The surface this nanobody covers is a mixed one: two methionines on short strands, a loop of small residues between them, a glutamate alongside, and an arginine reaching in from a nearby helix. It belongs to a bacterial protein called molecular ruler co-factor for RNA new fold. The structures and binding effects here are all computed, not measured, and could be mistaken.

The target sequence: MVRKRVPLRMCAGCGEMKPKKELVRVVKAPDQKDEDGRVVRPGEISLDPTGRKPGRGAYVCRDINCLRAARKARRLERAFSCQIPAEVYDRLEEEIGK

The starting nanobody: EVQLVESGGGLVQPGGSLRLSCVGSGRNISDYTLGWYRQAPGQEPEFLARIIDGDDTRYADSVKGRFTISRDLAKSTVYLQMDYLKPEDTAVYYCNAARFETMEAAWGQGTQVTVSS

Predicted starting complex, target first:
């Protein structure tokens, strides 16, 4: 089947399955932890245009409206299991919008 | 992992109706974004509809007003009601289940819908 030859991912904004080339990855880098497993420095959340950054990923369309929909629905927070400050979202929106 | 099986496809005359079913097993489908897609020979896959949390629905413009997605959690089933069918609706129809948290996605094997006089 043609769809299985092209890796598809769900957009966190619109919920449609799309080829990865139509999406941009948002990544939460791994947390830095101490010897007791306590988080010393939380992993950074950023865009990952090459798909090569380590960490937990989610995908959105290359359309600011999809990032805003994901923000409104708190879907990145659920995907990363963490709170995301407004300033982080503002930076992501600027990067997608150029 | 969730497993999906479509049924309800077949041959129907233009203007007719069909109801597709997609039964999920292995995992609770309530945790998934559920959707329907189709692919005709020689064409790219086409999004039709998806449903989130039972009440957040989206439809492709080509089927809006004619197709309705719904689900029944007690039966672990997602449906696509298709009305006013046209020859251009002829395709293999696939259901899909995906989770935002894991990038996990599952697809059914497909069910053929043929609209022809």
């Amino acid at each position: 089947m043609v769809r299985k030859r092209v890796p598809l991912r769900m957009c966190a904004g619109c919920g449609e399955m799309k080829p990865k080339k139509e999406l941009v990855r948002v990544v939460k880098a791994p947390d830095q932890k101490d010897e007791d497993g306590r988080v010393v420095r939380p992993g950074e959340i950023s865009l990952d245009p090459t798909g090569r950054k380590p960490g937990r990923g989610a995908y959105v369309c290359r359309d600011i409206n999809c990032l805003r929909a994901a923000r409104k629905a708190r879907r990145l927070e659920r995907a990363f299991s963490c709170q995301i400050p407004a300033e982080v979202y503002d930076r992501l929106e600027e990067e997608i919008g150029k | 992992e969730v497993q999906l099986v479509e049924s309800g496809g077949g041959l129907v005359q233009p203007g007719g109706s069909l109801r597709l079913s997609c039964v999920g097993s292995g995992r609770n489908i309530s945790d998934y974004t559920l959707g329907w897609y189709r692919q005709a020979p020689g064409q790219e896959p086409e999004f039709l509809a998806r449903i989130i949390d039972g009440d957040d629905t989206r439809y492709a413009d080509s089927v809006k007003g004619r197709f309705t997605i719904s689900r029944d959690l007690a039966k672990s089933t997602v449906y696509l009601q298709m009305d006013y069918l046209k020859p251009e609706d002829t395709a293999v129809y696939y259901c899909n289940a995906a989770r935002f948290e894991t990038m996990e996605a599952a697809w059914g094997q497909g069910t053929q819908v043929t609209v022809s006089s």

Numbering runs sequentially along each chain, with no antibody scheme. In the starting model, the binder's framework residues Y37 and W107 gather around target M17, joined by N96 and A105 from CDR3, the third binding loop. Binder F100 rests against target M10, A12 and R75, while binder R50, in CDR2, hydrogen bonds to the backbone of target C14. Each mutant carries substitutions in the binder and is compared with the running best, initially this starting design.

Problem: Do N28→G and L34→V together reduce binding to the target?

Solution: Yes, they are predicted to reduce it, and neither is kept. Both sit in CDR1 and make no lasting contact with the target before or after, so the contacts don't explain the loss. An effect on the nanobody's own shape is possible.

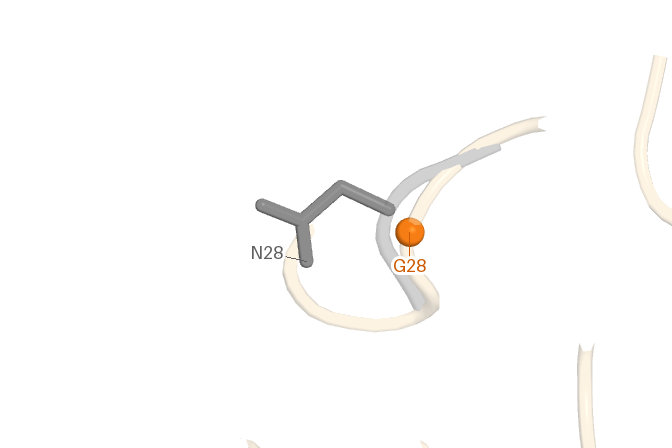
N28→G with the old binder overlaid on the new pose, old side chain gray and new one orange; target residues, blue in these close-ups, are too distant to appear here. Throughout, dashed lines are the polar contacts of just the one model drawn; the text counts only contacts that most of the models share.

Problem: Where does the I52→E mutant land relative to the running best?

Solution: Below it, in the prediction. Binder I52, in CDR2, only grazes target R75. Glutamate might be expected to pair with that arginine, but the mutant cannot be placed reliably on the target. A nearby opposite charge is no guarantee of a salt bridge.

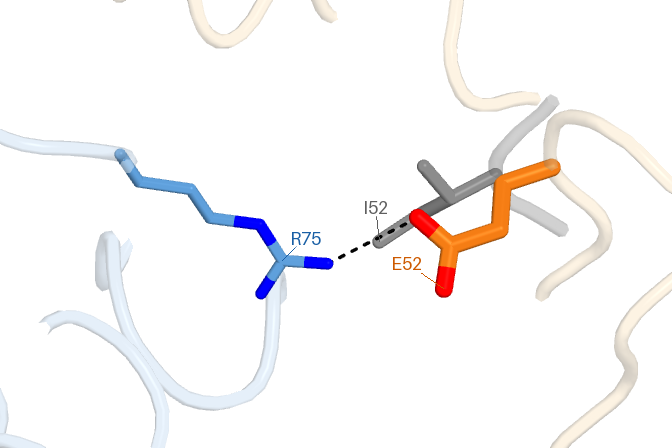
I52→E, shown with target R75.

Problem: Does R50→F leave binding intact?

Solution: No, it impairs predicted binding. The new ring lies against target C14, G15 and E16, but cannot donate the hydrogen bond that arginine makes to the C14 backbone. Elsewhere, binder D53 gains a salt bridge to target R75, while binder Y94 and N96 lose their contacts with target M1 and M17. The added packing seems a poor trade.

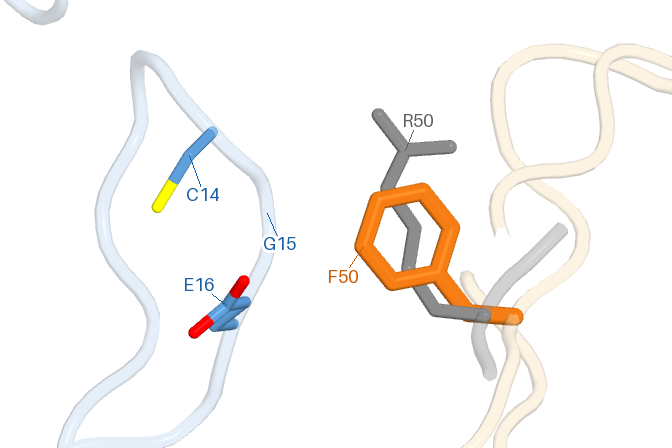
R50→F beside target C14, G15 and E16.

Problem: What's the verdict on D56→Q?

Solution: Unfavourable, with weaker predicted binding. Neither side chain at this CDR2 position engages the target consistently. The binder picks up contacts elsewhere, including a salt bridge from its R50 to target E16, but its Y94 and N96 again come away from the target. These scattered changes give no clear reason why removing the charge hurts.

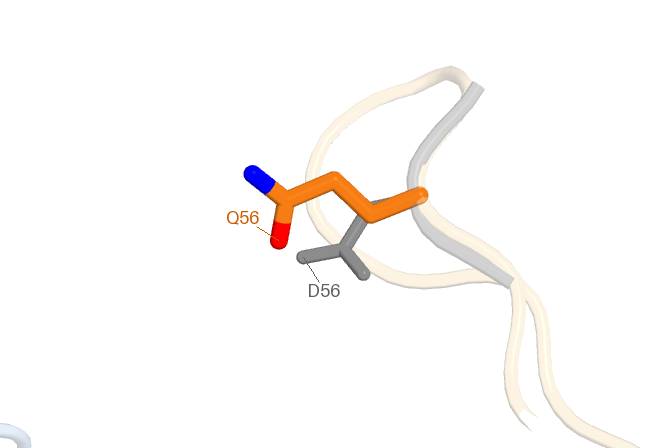
D56→Q with the old binder overlaid on the new pose and no target residue in range.

Problem: If we swap in R50→K and F100→W, does the binder hold onto the target any differently?

Solution: Yes, its modelled hold weakens. Lysine keeps the charge of the arginine that bonds to target C14 but has fewer ways to form hydrogen bonds. Tryptophan needs more room than the phenylalanine lying against target M10, A12 and R75. Either could be responsible, and the pose is too uncertain to say more.

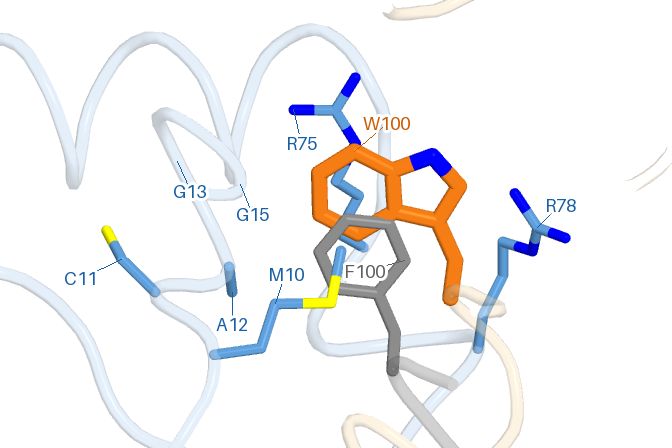
F100→W among target residues including M10, A12, R75 and R78.

Problem: If we make I52→Q and N96→I, do we lose affinity?

Solution: Yes, predicted affinity falls sharply. The pair puts a polar amide near target R75 and a branched hydrocarbon where asparagine meets target M17. Isoleucine sounds like a natural neighbour for methionine, but no dependable complex emerges, and the two effects can't be separated.

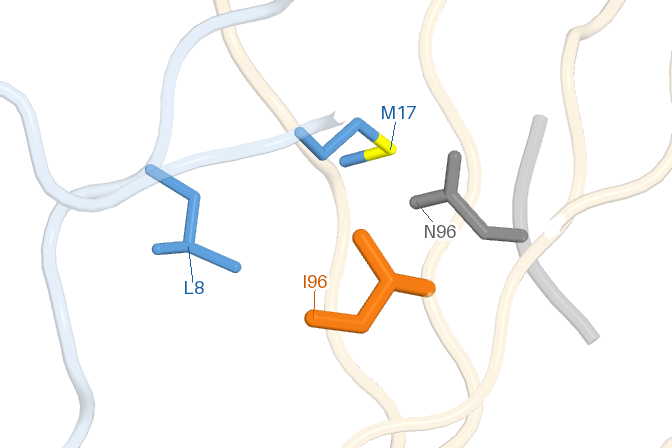
N96→I with target L8 and M17.

Problem: Do I52→L and R58→Y reduce binding to the target?

Solution: Yes, the computed reduction is large. Both are in CDR2. Leucine changes the branching beside target R75, and tyrosine replaces an arginine that brushes target C14 and E16. Losing a positive charge near that glutamate might matter, though there is no trustworthy pose to check the idea against.

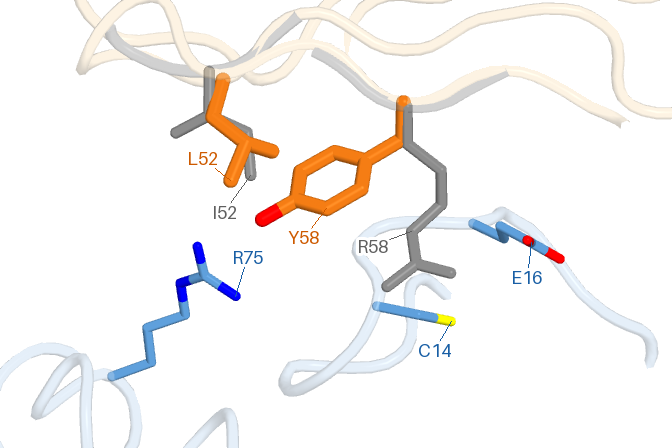
R58→Y and I52→L overlaid on the earlier design's pose, with target C14, E16 and R75.

Problem: Where does the F100→A mutant land relative to the running best?

Solution: About on par in predicted binding, so F100 stays. The ring's packing against target M10, A12 and R75 gives way to glancing contacts with target M10, A12, G57, A58 and A79. The contacts don't explain why this costs so little, but the result suggests that a well-packed side chain can be dispensable.

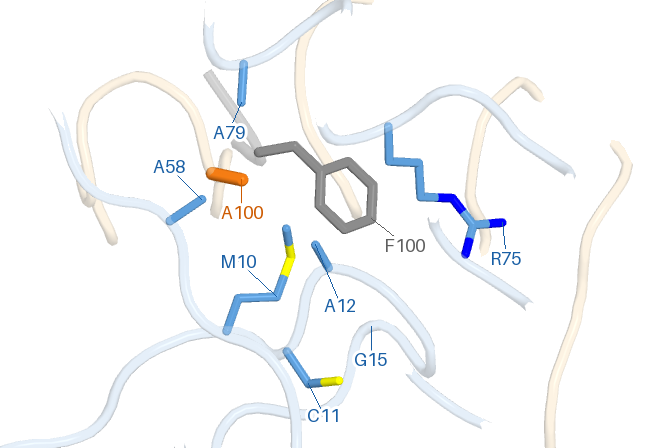
F100→A with target residues including M10, A12, A58, R75 and A79.

Problem: Do R58→Y and F100→M leave binding intact?

Solution: No, predicted binding is badly impaired, and the binder's placement becomes unreliable. Methionine offers a flexible substitute for the ring beside target M10, while tyrosine again removes the charge near target E16. Since position 100 tolerates alanine and both R58→Y mutants fare very poorly, suspicion falls on the tyrosine, although neither mutant isolates it.

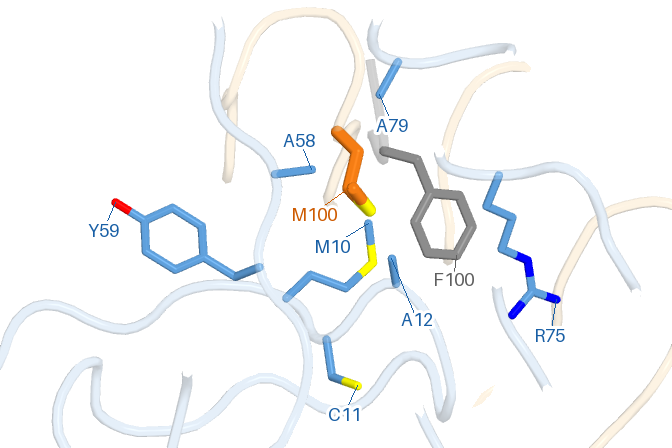
F100→M overlaid on the earlier design's pose, near target M10, A12, Y59 and R75.

Problem: What's the verdict on A105→G?

Solution: Favourable: predicted binding improves, and this mutant becomes the running best. Removing the methyl group leaves only a light touch on target M17, but other CDR3 residues gain packing, F100 against target R78 and M103 against target A58. Glycine allows backbone angles that alanine resists, which may let the loop settle more comfortably.

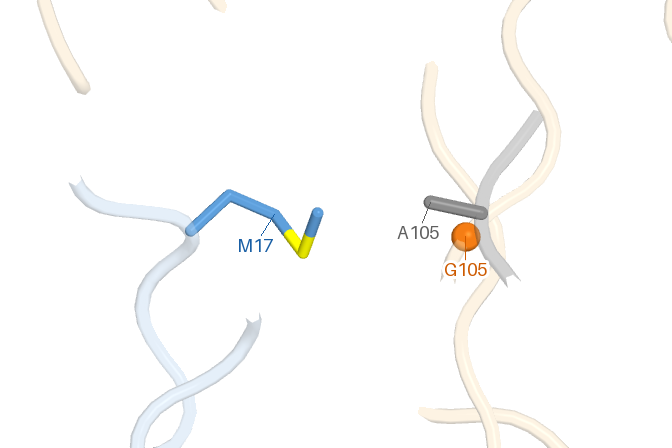
A105→G next to target M17.

Problem: If we swap in I52→F and R99→L, does the binder hold on any differently?

Solution: Yes, it is predicted to hold on better, and both substitutions join G105 in the running best. Where isoleucine only skims target R75, phenylalanine presses against target M10, G15 and R75. An aromatic ring suits both methionine and the flat end of arginine. In CDR3, L99 gives up the old arginine's faint contact with target M10.

The pose also shifts. Binder R50 moves its hydrogen bond from the backbone of target C14 to that of G15 and leans on target M10. Binder D53 forms a salt bridge with target R78, and binder F100 loses its packing with target M10 and A12. The contacts point to F52, but L99 may contribute too.

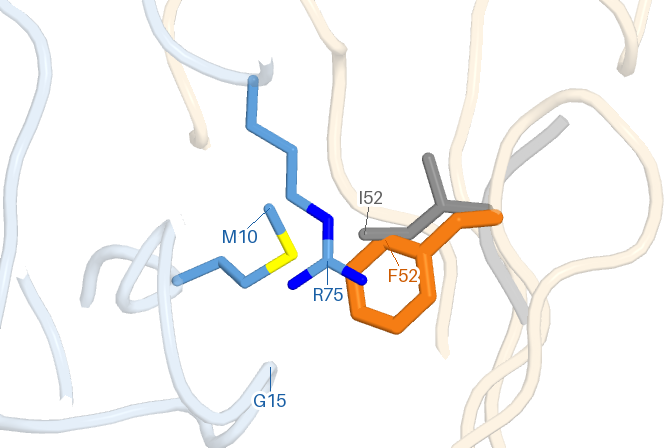
I52→F with the old binder overlaid on the new pose, beside target M10, G15 and R75.

Problem: If we make R58→T and T102→S, do we lose affinity?

Solution: No, we gain predicted affinity, and both are carried forward. Going in, binder R58 has a salt bridge to target E16 and both packs against target C14 and bonds to its backbone. Threonine drops the salt bridge but keeps the C14 interactions with a much shorter side chain. In CDR3, position 102 stays peripheral, trading light contact with target R9, G57 and Y59 for L8 and R9.

The binder shifts again: its F47 meets target G15, its F52 moves from target G15 to A12, and its D56 pairs with target R78. Binder P45 and N96 lose packing on target V2 and M17. This reseating may explain the gain, though neither substitution can claim it alone.

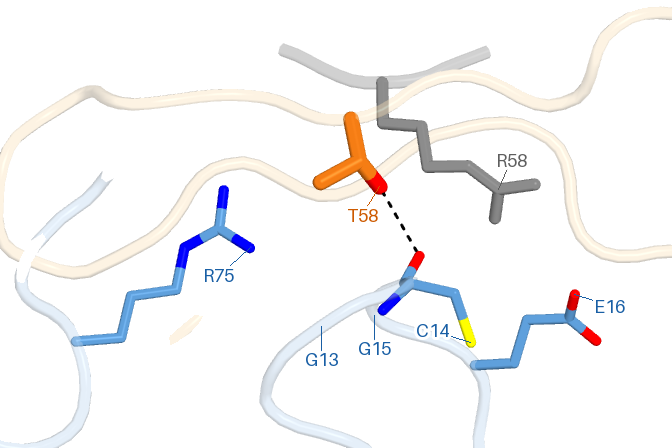
R58→T with target G13, C14, G15, E16 and R75.

Problem: Do N96→H and F100→P reduce binding to the target?

Solution: Yes, computed binding drops, and the running best stands. Histidine makes fuller contact with target M17, but proline abandons the patch that binder F100 now covers: target M10, A12, A58, R75 and A79. Binder A98 also loses target M17. New hydrogen bonds from binder S102 to the target M10 backbone, and packing of binder E101 on target R56, apparently don't compensate. Given the earlier tolerance of alanine at position 100, proline's rigidity or the histidine could matter as much as the missing ring.

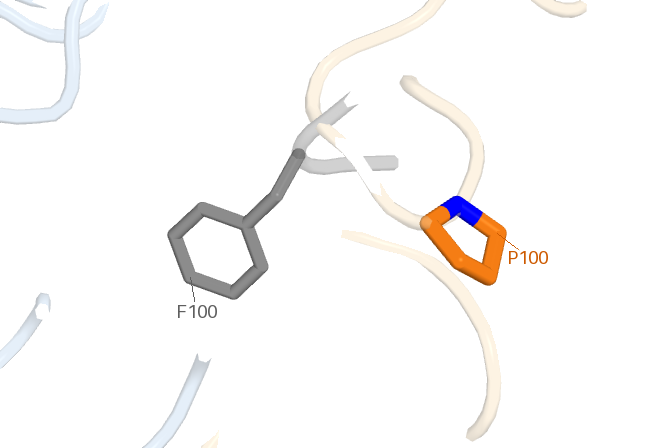
F100→P with the old binder overlaid on the new pose and no target residue near enough to draw.

Problem: Where does the mutant with F52→L and S102→P land relative to the running best?

Solution: Far below it in predicted binding, with no well-defined pose. Leucine remains hydrophobic but lacks the flat face that phenylalanine presents to target M10, A12 and R75. Serine hardly meets target L8 and R9, yet a proline there could distort CDR3. Both are plausible causes.

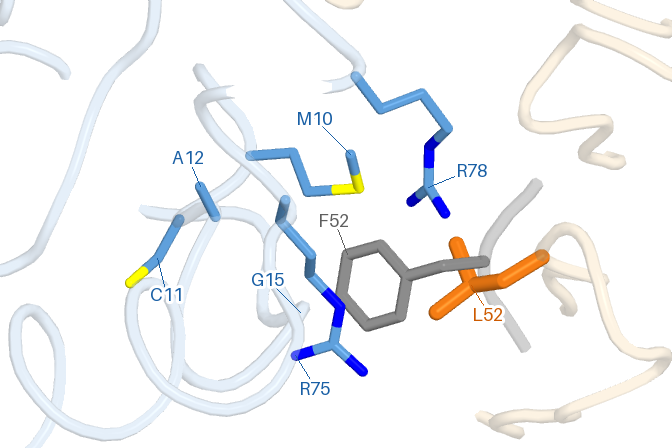
F52→L with target residues including M10, A12 and R75.

Problem: Do R50→H and N96→W leave binding intact?

Solution: No, they severely impair it in the prediction. Histidine is shorter than arginine and may not preserve its packing on target M10 or its bond to the target G15 backbone. Tryptophan may crowd the spot where asparagine just reaches target M17. The modelled complex is too uncertain to confirm either idea.

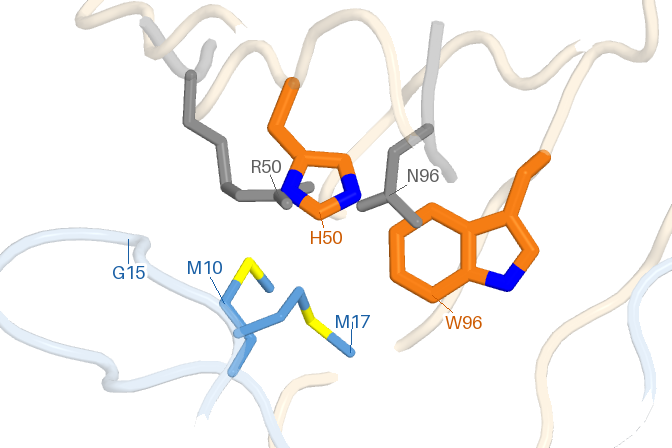
R50→H and N96→W with target M10, G15 and M17.

Problem: What's the verdict on F52→E with D56→P?

Solution: Strongly unfavourable, with much weaker predicted binding and no reliable placement. In the running best, binder D56 rests on target A73 and forms salt bridges with target R75 and R78, which proline cannot do. Glutamate supplies a negative charge at position 52 instead, but that site also faces target M10 and A12, probably poor company for an acid.

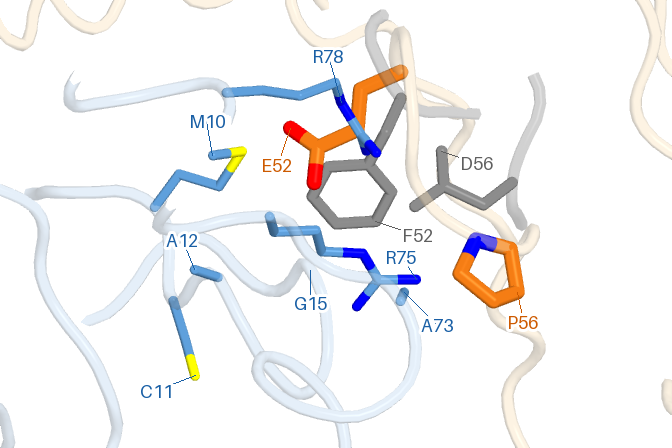
F52→E and D56→P overlaid on the earlier design's pose, near target M10, A12, A73, R75 and R78.

Problem: If we swap in F52→D and N96→F, does the binder hold on any differently?

Solution: Yes, its predicted hold is far weaker. A short acid replaces the ring against target M10, A12 and R75, while a new ring replaces the small amide near target M17. No credible pose results, so lost packing at one site and crowding at the other remain guesses.

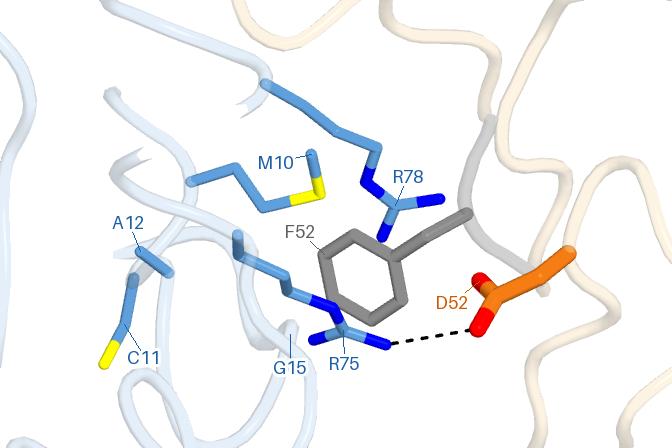
F52→D among target residues including M10, A12, R75 and R78.

Problem: If we make F52→Q and E104→N, do we lose affinity?

Solution: Yes, computed affinity falls steeply, and the pose is unresolved. Glutamine is uncharged but cannot offer the ring's broad nonpolar surface to target M10 and A12. Binder E104, in CDR3, has only a marginal contact with target L8, so position 52 is the likelier cause, though the pair doesn't prove it.

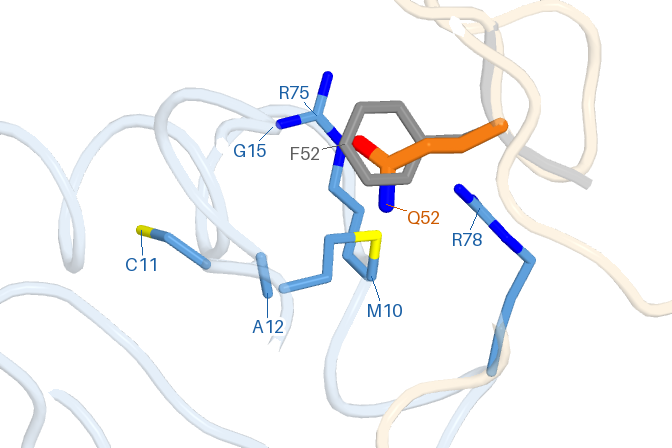
F52→Q overlaid on the earlier design's pose, near target M10, A12 and R75.

The best design overall carries I52→F, R58→T, R99→L, T102→S and A105→G. It is predicted to bind far better than the starting nanobody, with a confidently modelled interface.

Its sequence: EVQLVESGGGLVQPGGSLRLSCVGSGRNISDYTLGWYRQAPGQEPEFLARIFDGDDTTYADSVKGRFTISRDLAKSTVYLQMDYLKPEDTAVYYCNAALFESMEGAWGQGTQVTVSS

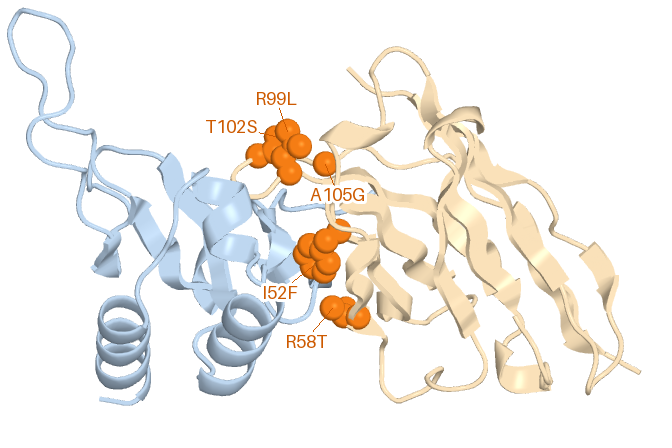
The whole final complex, with the target pale blue, the binder pale orange and the side chains that differ from the start as orange spheres.

So what does this target want? The predictions favour an aromatic ring at binder position 52, spanning target M10, A12 and R75. Every mutant with an acid, glutamine or leucine there does worse, although only I52→E is tested alone. Negative charge looks better placed at binder D53 and D56, which between them pair with the target's helical R75 and R78.

Along the backbone of target C14 and G15, the models favour hydrogen bond donors: arginine at binder position 50 and a compact threonine at 58. The binder's framework helps too, with F47 against target G15 and E16, and Y37 both packing against target M17 and bonding to its backbone. Binder T33 adds to the cover over target M10.

In CDR3, the small A98 meets both target methionines, E101 pairs with target R25, and F100 covers a broad patch, though its ring is dispensable in the starting design. Glycine is preferred to alanine at 105, the only gain traced to a single substitution. Although the evidence comes from paired substitutions, the predictions also argue against larger side chains at binder position 96, tyrosine at 58, and proline at 56, 100 or 102.